Client: The target is profilin from Prunus, with this sequence: MSWQQYVDDHLMCDIDGNRLTAAAILGQDGSVWSQSATFPAFKPEEIAAILKDFDQPGTLAPTGLFLGGTKYMVIQGEAGAVIRGKKGSGGITVKKTNQALIIGIYDEPLTPGQCNMIVERLGDYLIEQGL

The starting design is a 77-residue minibinder: SLYNDPNMTEDQWLDGMFEIVAEEVKKVETEEDVERGFDNALEQAYRLNPKFAERYLEELKQNIRWWLEKRLKEVQQ

This is the structural model for those sequences.
Amino acid sequence: MSWQQYVDDHLMCDIDGNRLTAAAILGQDGSVWSQSATFPAFKPEEIAAILKDFDQPGTLAPTGLFLGGTKYMVIQGEAGAVIRGKKGSGGITVKKTNQALIIGIYDEPLTPGQCNMIVERLGDYLIEQGL
Amino acid sequence: SLYNDPNMTEDQWLDGMFEIVAEEVKKVETEEDVERGFDNALEQAYRLNPKFAERYLEELKQNIRWWLEKRLKEVQQ
Repeated sequence: MSWQQYVDDHLMCDIDGNRLTAAAILGQDGSVWSQSATFPAFKPEEIAAILKDFDQPGTLAPTGLFLGGTKYMVIQGEAGAVIRGKKGSGGITVKKTNQALIIGIYDEPLTPGQCNMIVERLGDYLIEQGL
Repeated sequence: SLYNDPNMTEDQWLDGMFEIVAEEVKKVETEEDVERGFDNALEQAYRLNPKFAERYLEELKQNIRWWLEKRLKEVQQ
């Protein structure tokens, strides 16, 4: 399965008539392995800050999580594994694997729990494959 | 100053809220400080803009508590 198929079929999938707004799989150097057509243009600094929080959990809480210029309030995630953010009616989930970052962006009617499930289940699968 | 600004943006409120929580975090030495800081930070976030505070209520509570408790663990080491 190609990296684009993971994004198209496993992240941008239909869940009860709803979909993520955007999704991507990035290398931990910030390179794009694959992304949805809707994924926002982002800066290397935004990815570096996310990686710093994975290494030192809590570093984003005082300033927010930025992606594509959007500022998210950091909410409870899983230290070293998952960072979650909220903005208005939508949000973001970032899952770290051994080699990648899986990112899902949602807005209503898709729920935070559905976004977490979609992103984290793919991340867990890739971790099981050594990725 | 963002105080009482009827045109406050969501990003401006978030910045103000982060600053409010940071000031309470500095005061943490005991569990009692965490509870007092939580109440103070939540009240101040509401006073800054009650519409945004209500919109984010559950996330706001979680963020404030998480940050204060993280500080408590650091002080107790």

Where do they meet?

Consultant: Binder helices 1 and 3 cover target strand residues K71, M73, V74, K86 and K87, along with helical A61 and nearby loops. The structures, like every change in binding, are computed rather than measured. Each round mutates the best design so far, the template, and is compared with it.

Client: Round 1 is R55L, in helix 3. The arginine has no lasting contact with the target.

Consultant: The predicted gain is large, and R55L enters the template. Leucine rests against target G88, while binder W66 picks up target Q76. A nonpolar side chain probably suits this glycine loop better than a positive charge near target K86 and K87.

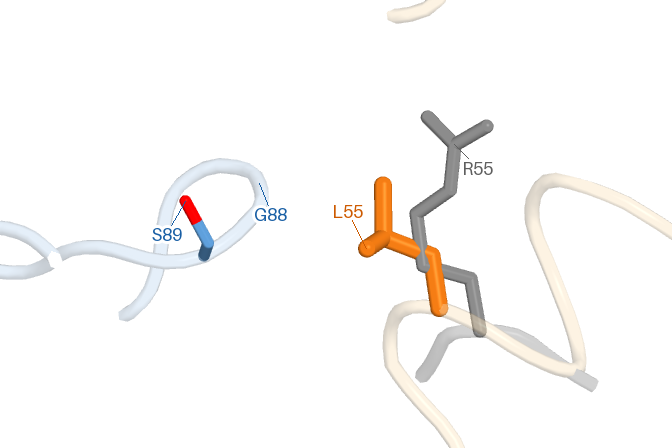
R55L beside target G88 and S89, with the old side chain gray, the new one orange and target residues blue. Throughout, dashed lines are the polar contacts of just the one model drawn; a bond that most other predictions lack is treated as absent in the text.

Client: What about M17F, in helix 1, where methionine touches target M73?

Consultant: The modelled interaction gets weaker, so M17 stays. Phenylalanine still meets M73, and binder L14 adds target K87. The contacts don't explain the loss, though a rigid ring may fit less easily than a flexible chain.

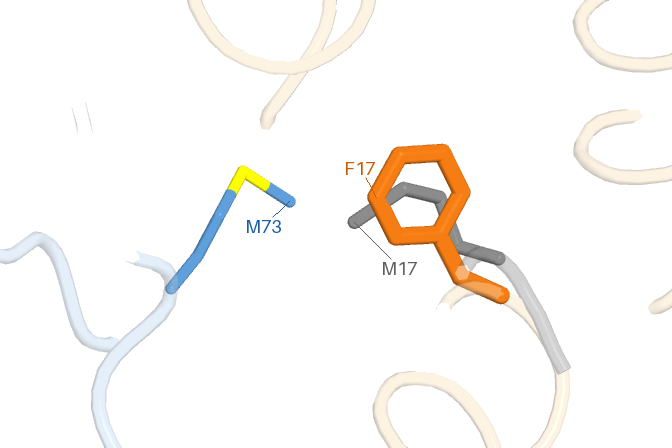
M17F with target M73.

Client: Binder L14 lies against target K71 and M73. How does L14W fare?

Consultant: It brings a large predicted loss and is dropped. The variant has no reliable placement on the target, so its contacts are unknown. Tryptophan may simply be too bulky for the space over that strand.

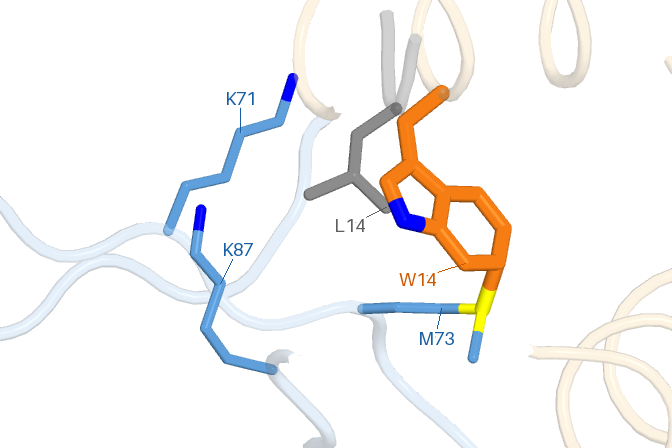
L14W with target K71, M73 and K87.

Client: Round 4 is W67L, in helix 3. In the template, this tryptophan touches target A61 and P62.

Consultant: The modelled interaction gets much stronger, and W67L is carried forward. Leucine keeps both partners, and binder N63 gains a hydrogen bond to the backbone of A61. Alanine and proline offer a small nonpolar surface, and a smaller side chain plausibly lets the helix settle better against it.

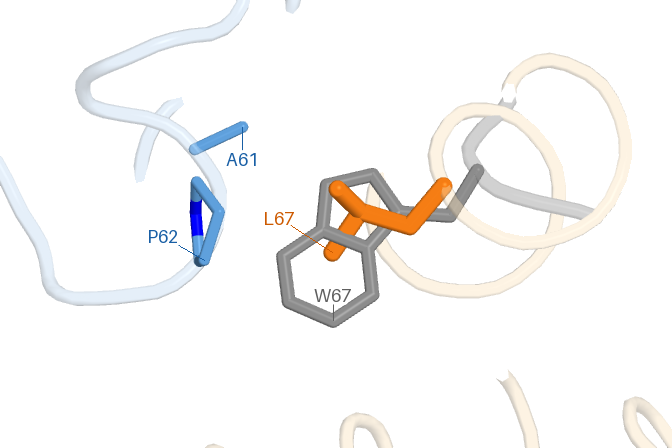
W67L with target A61 and P62.

Client: And W13M? That helix 1 tryptophan leans on target M73.

Consultant: A large predicted loss, so the template keeps W13. Methionine makes no lasting target contact, although binder L14 now reaches target K87 and binder F18 reaches M73. The aromatic ring may help shape this part of the binder's face, beyond touching the target.

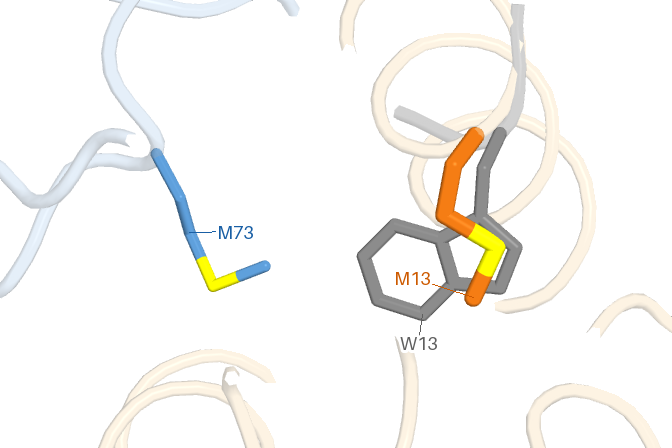
W13M with target M73.

Client: Binder L60 also touches target M73, from helix 3. What does L60F do?

Consultant: It makes the modelled interaction much weaker and is set aside. Phenylalanine retains M73, and binder L14 adds target K87. With no partner lost, my inference is crowding, since several binder side chains already converge on that methionine.

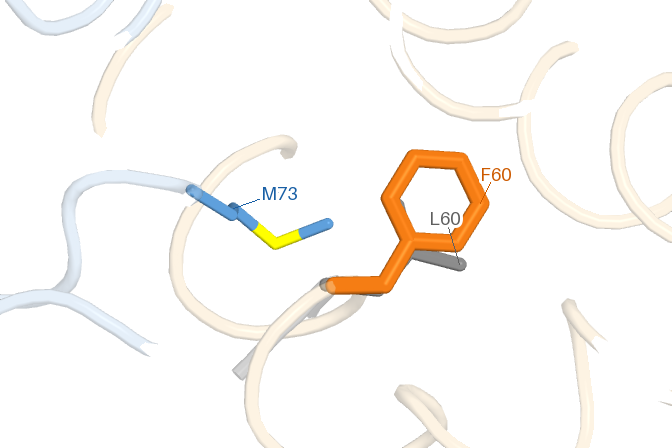
L60F with target M73.

Client: Round 7 is F18Y. The phenylalanine, in helix 1, covers target loop residues P62, T63 and G64.

Consultant: The result is a predicted loss, and F18 remains. Tyrosine covers the same residues and adds a hydrogen bond to the backbone of G64. That bond may not repay the cost of taking the hydroxyl out of water.

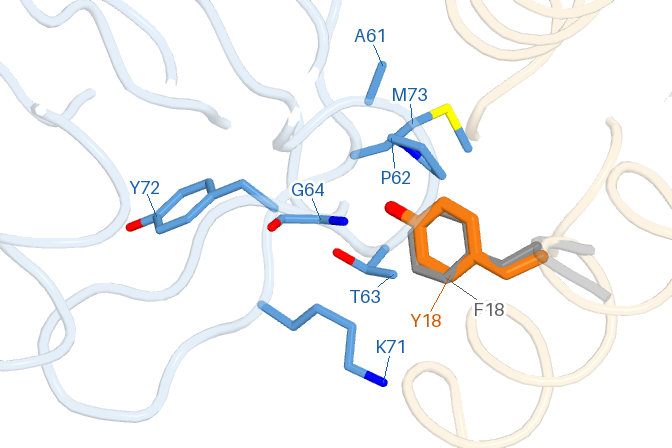
F18Y with target A61 to G64 and K71 to M73.

Client: Round 8 pairs L60I with W66N. Binder L60 meets target M73, and W66 lies across target G58, A61 and Q76.

Consultant: Together they give a large predicted loss, and neither is kept. Isoleucine still touches M73, and binder L14 adds target K87. Asparagine hydrogen-bonds to Q76 but gives up G58 and A61. Either the lost ring coverage or isoleucine's branching near the helix backbone could be responsible.

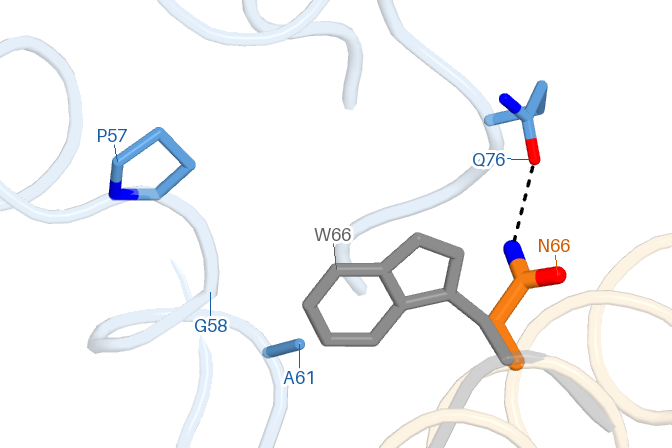
W66N with target P57, G58, A61 and Q76.

Client: What about Y56I with E59S, in helix 3? Y56 touches target M73, K86 and K87 and hydrogen-bonds to the G88 backbone. E59 contacts target I75 and forms a salt bridge with K86.

Consultant: The modelled interaction gets much weaker, leaving the template as it is. No dependable bound arrangement emerges. Removing both the ring and the charge probably leaves the surface around K86 poorly matched, but I can't divide the blame.

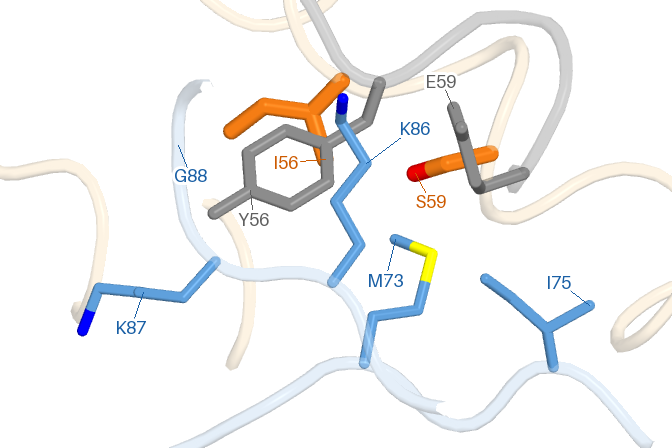
Y56I and E59S laid onto the template's pose, with target M73, I75, K86, K87 and G88.

Client: Round 10 combines F18Q and Y56S, replacing the ring on target P62 to G64 and the ring on target M73 and K86 to G88.

Consultant: The predicted loss is large, and both are discarded. Glutamine touches target T63 and hydrogen-bonds to target K71, while serine keeps only the bond to G88. Binder W13 also loses M73, E59 its salt bridge, and N63 its bond to target A61. Polar contacts seem a poor substitute for the rings' combined packing.

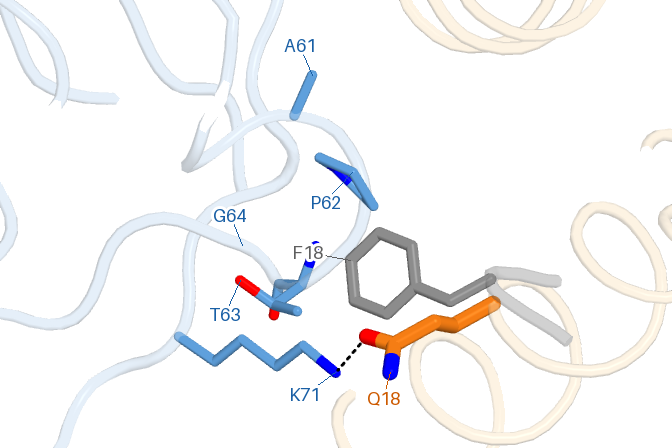
F18Q with target A61 to G64 and K71.

Client: And F18W alone, where phenylalanine spans target P62, T63 and G64?

Consultant: That leaves the modelled interaction much weaker, so F18 stays. Tryptophan contacts target A61 and P62 and bonds to the A61 backbone, but leaves T63 and G64. Binder W66 also loses target G58. The larger ring apparently cannot lie along the loop as phenylalanine does.

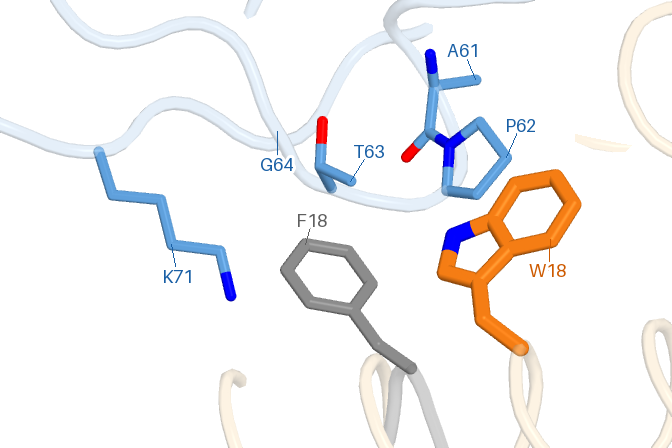
F18W with target A61 to G64 and K71.

Client: Round 12 is W13F with L14M. Both old residues touch target M73, and L14 also meets target K71.

Consultant: Predicted binding is about the same, and the template stands. Phenylalanine has no persistent target contact, but methionine spans target K71, M73 and K87, and binder D11 adds K71. Methionine's reach may compensate, or a ring at 13 may suffice. Since W13M also loses M73, that contact alone is unlikely to explain both outcomes.

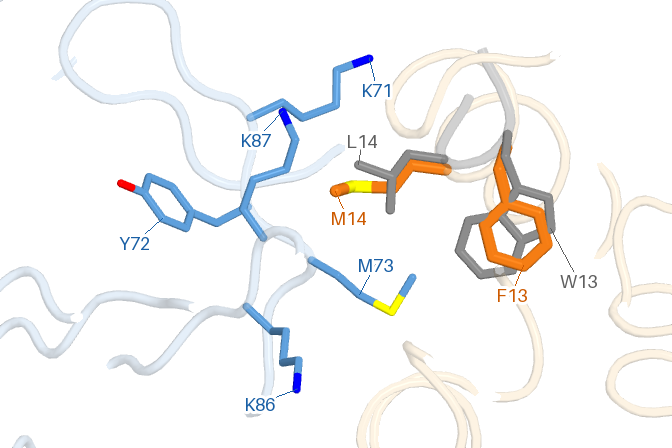
L14M and W13F with target K71, Y72, M73, K86 and K87.

Client: Binder N63, in helix 3, touches target M73 and hydrogen-bonds to the backbone of target A61 and V74. What happens with N63M?

Consultant: The modelled interaction is essentially unchanged, and N63 is retained. Methionine keeps M73 without the hydrogen bonds. Binder W13, L14 and L60 lose M73, while F18 gains it and W66 gains target V74 and I75. The rearranged packing may offset what is lost.

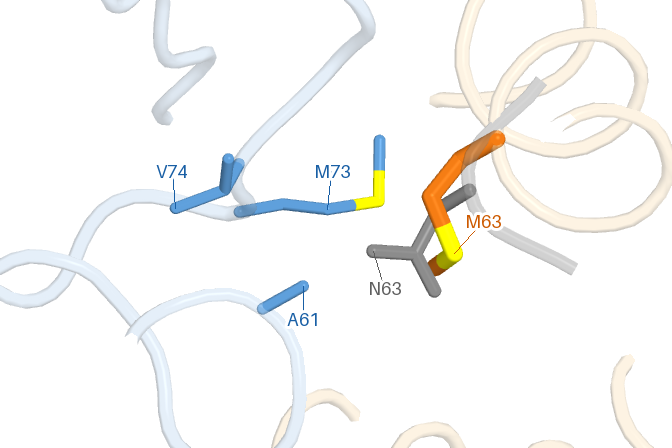
N63M with target A61, M73 and V74.

Client: Round 14 is E10Q, in helix 1. The glutamate lies against target K87 and bonds to the backbone of target G88.

Consultant: Predicted binding holds level, so E10 stays. Glutamine makes the same contacts, and binder L14 adds K87. This suggests that the negative charge is dispensable here.

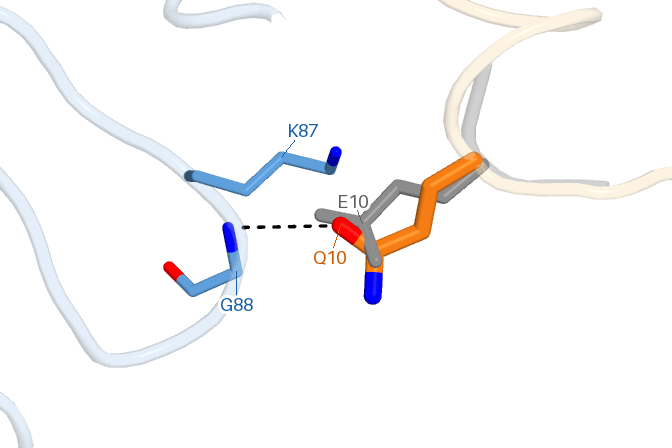
E10Q with target K87 and G88.

Client: How about D11Q with L67Y? D11, in helix 1, forms a salt bridge with target K87, and L67 rests on target A61 and P62.

Consultant: The pair produces a large predicted loss and is dropped. The placement is too uncertain to read contacts from. A large ring at 67 would be expected to hurt, given W67L, but removing the charge at 11 may matter too.

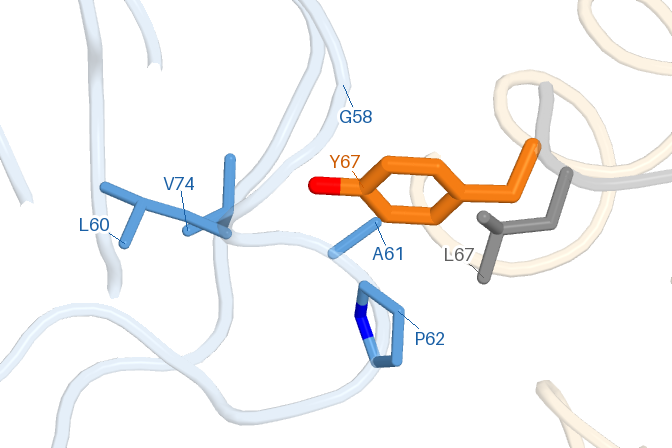
L67Y with target G58, L60, A61, P62 and V74.

Client: Round 16 pairs L60A with W66F. The leucine touches target M73, and the tryptophan target G58, A61 and Q76.

Consultant: The modelled interaction gets stronger, and both mutations join the template. Alanine still reaches M73, phenylalanine keeps G58 and A61, and binder Q62 gains a hydrogen bond to the Q76 backbone. Less bulk may let helix 3 seat better, though neither mutation can be credited alone.

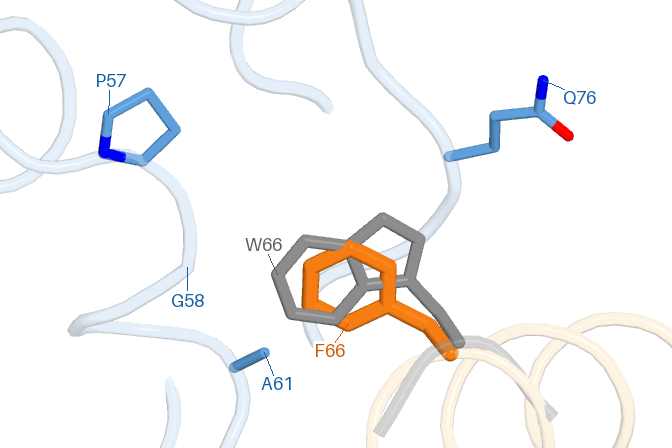
W66F with target P57, G58, A61 and Q76.

Client: What of Y56W? The tyrosine sits among target M73, K86 and K87 and bonds to the G88 backbone.

Consultant: A large predicted loss follows, so Y56 stays. Tryptophan keeps the packing partners but not the hydrogen bond. Binder W13 loses M73, L55 loses G88, and E59 loses its salt bridge to K86. The wider ring probably displaces its neighbours.

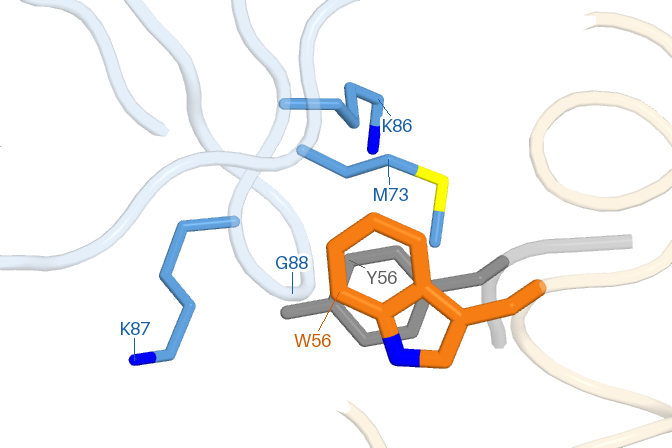
Y56W with target M73, K86, K87 and G88.

Client: Round 18 combines E43D and L67Q. E43, in helix 2, has no regular target partner, while L67 meets target A61 and P62.

Consultant: There is no appreciable predicted change, and neither is adopted. Aspartate likewise finds no partner. Glutamine keeps leucine's contacts and bonds to the A61 backbone. Binder Q62 trades its bond to target Q76 for contact with target I75, while binder F66 reaches Q76 and binder K70 reaches target G58. Size may matter more than polarity at 67.

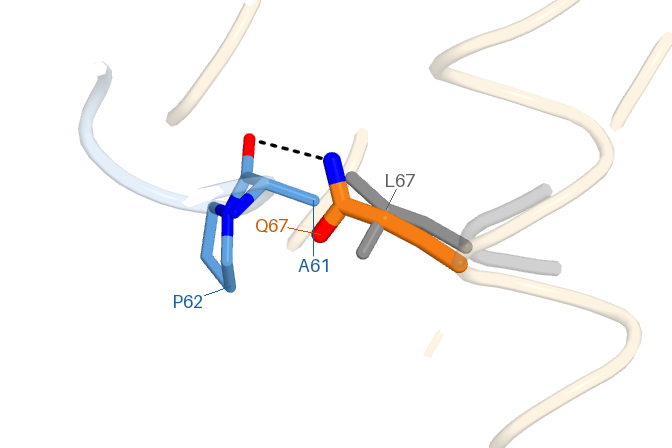
L67Q with target A61 and P62.

Client: And N63V? The asparagine still touches target M73 and bonds to the backbone of target A61 and V74.

Consultant: The modelled interaction gets weaker, so N63 remains. Valine keeps only M73, binder A60 loses that residue, and binder Q62 loses its bond to target Q76. Methionine gives up the same hydrogen bonds without a predicted cost, albeit on an earlier template, so valine's short, branched shape may be the problem.

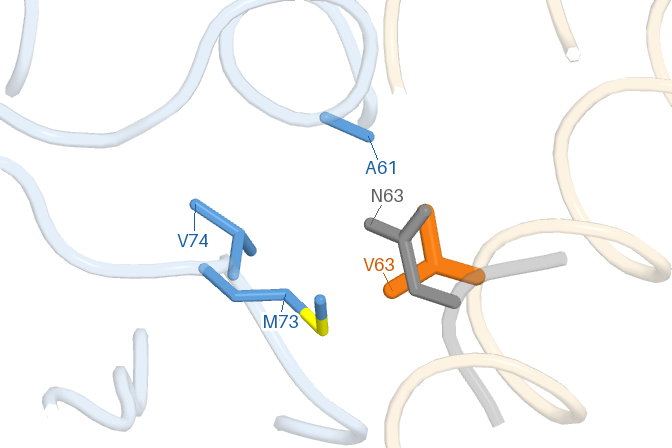
N63V with target A61, M73 and V74.

Client: Which design comes out best overall?

Consultant: The one from round 16, carrying R55L, L60A, W66F and W67L. Its interface is confidently modelled, and its predicted gain over the start is large. Its sequence is: SLYNDPNMTEDQWLDGMFEIVAEEVKKVETEEDVERGFDNALEQAYRLNPKFAELYLEEAKQNIRFLLEKRLKEVQQ

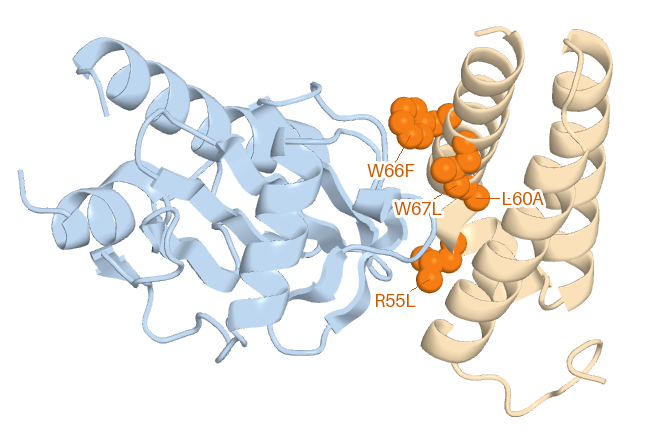
The whole final complex, with the target pale blue, the binder pale orange and side chains that differ from the start as orange spheres.

Client: So what does this target want from a binder?

Consultant: The predictions favor a close-fitting, largely nonpolar surround for target M73, built from binder W13, L14, M17, Y56 and A60. They prefer phenylalanine at 18 along the target's P62 to G64 loop, tyrosine at 56 to both pack and hydrogen-bond, and leucine at 55 against target G88. Further along helix 3, they favor alanine at 60 paired with phenylalanine at 66, asparagine or methionine at 63, and a medium-sized side chain at 67. Binder D11, D15 and E59 pair with target K87, K71 and K86 respectively, though no round isolates those salt bridges.

The predictions disfavor extra bulk at binder positions 14, 17, 18, 56 and 60, tryptophan at 67, methionine at 13 and valine at 63. Combinations that swap interface rings for small polar side chains also fare poorly. On this surface, shape is expected to count for more than an added hydrogen bond.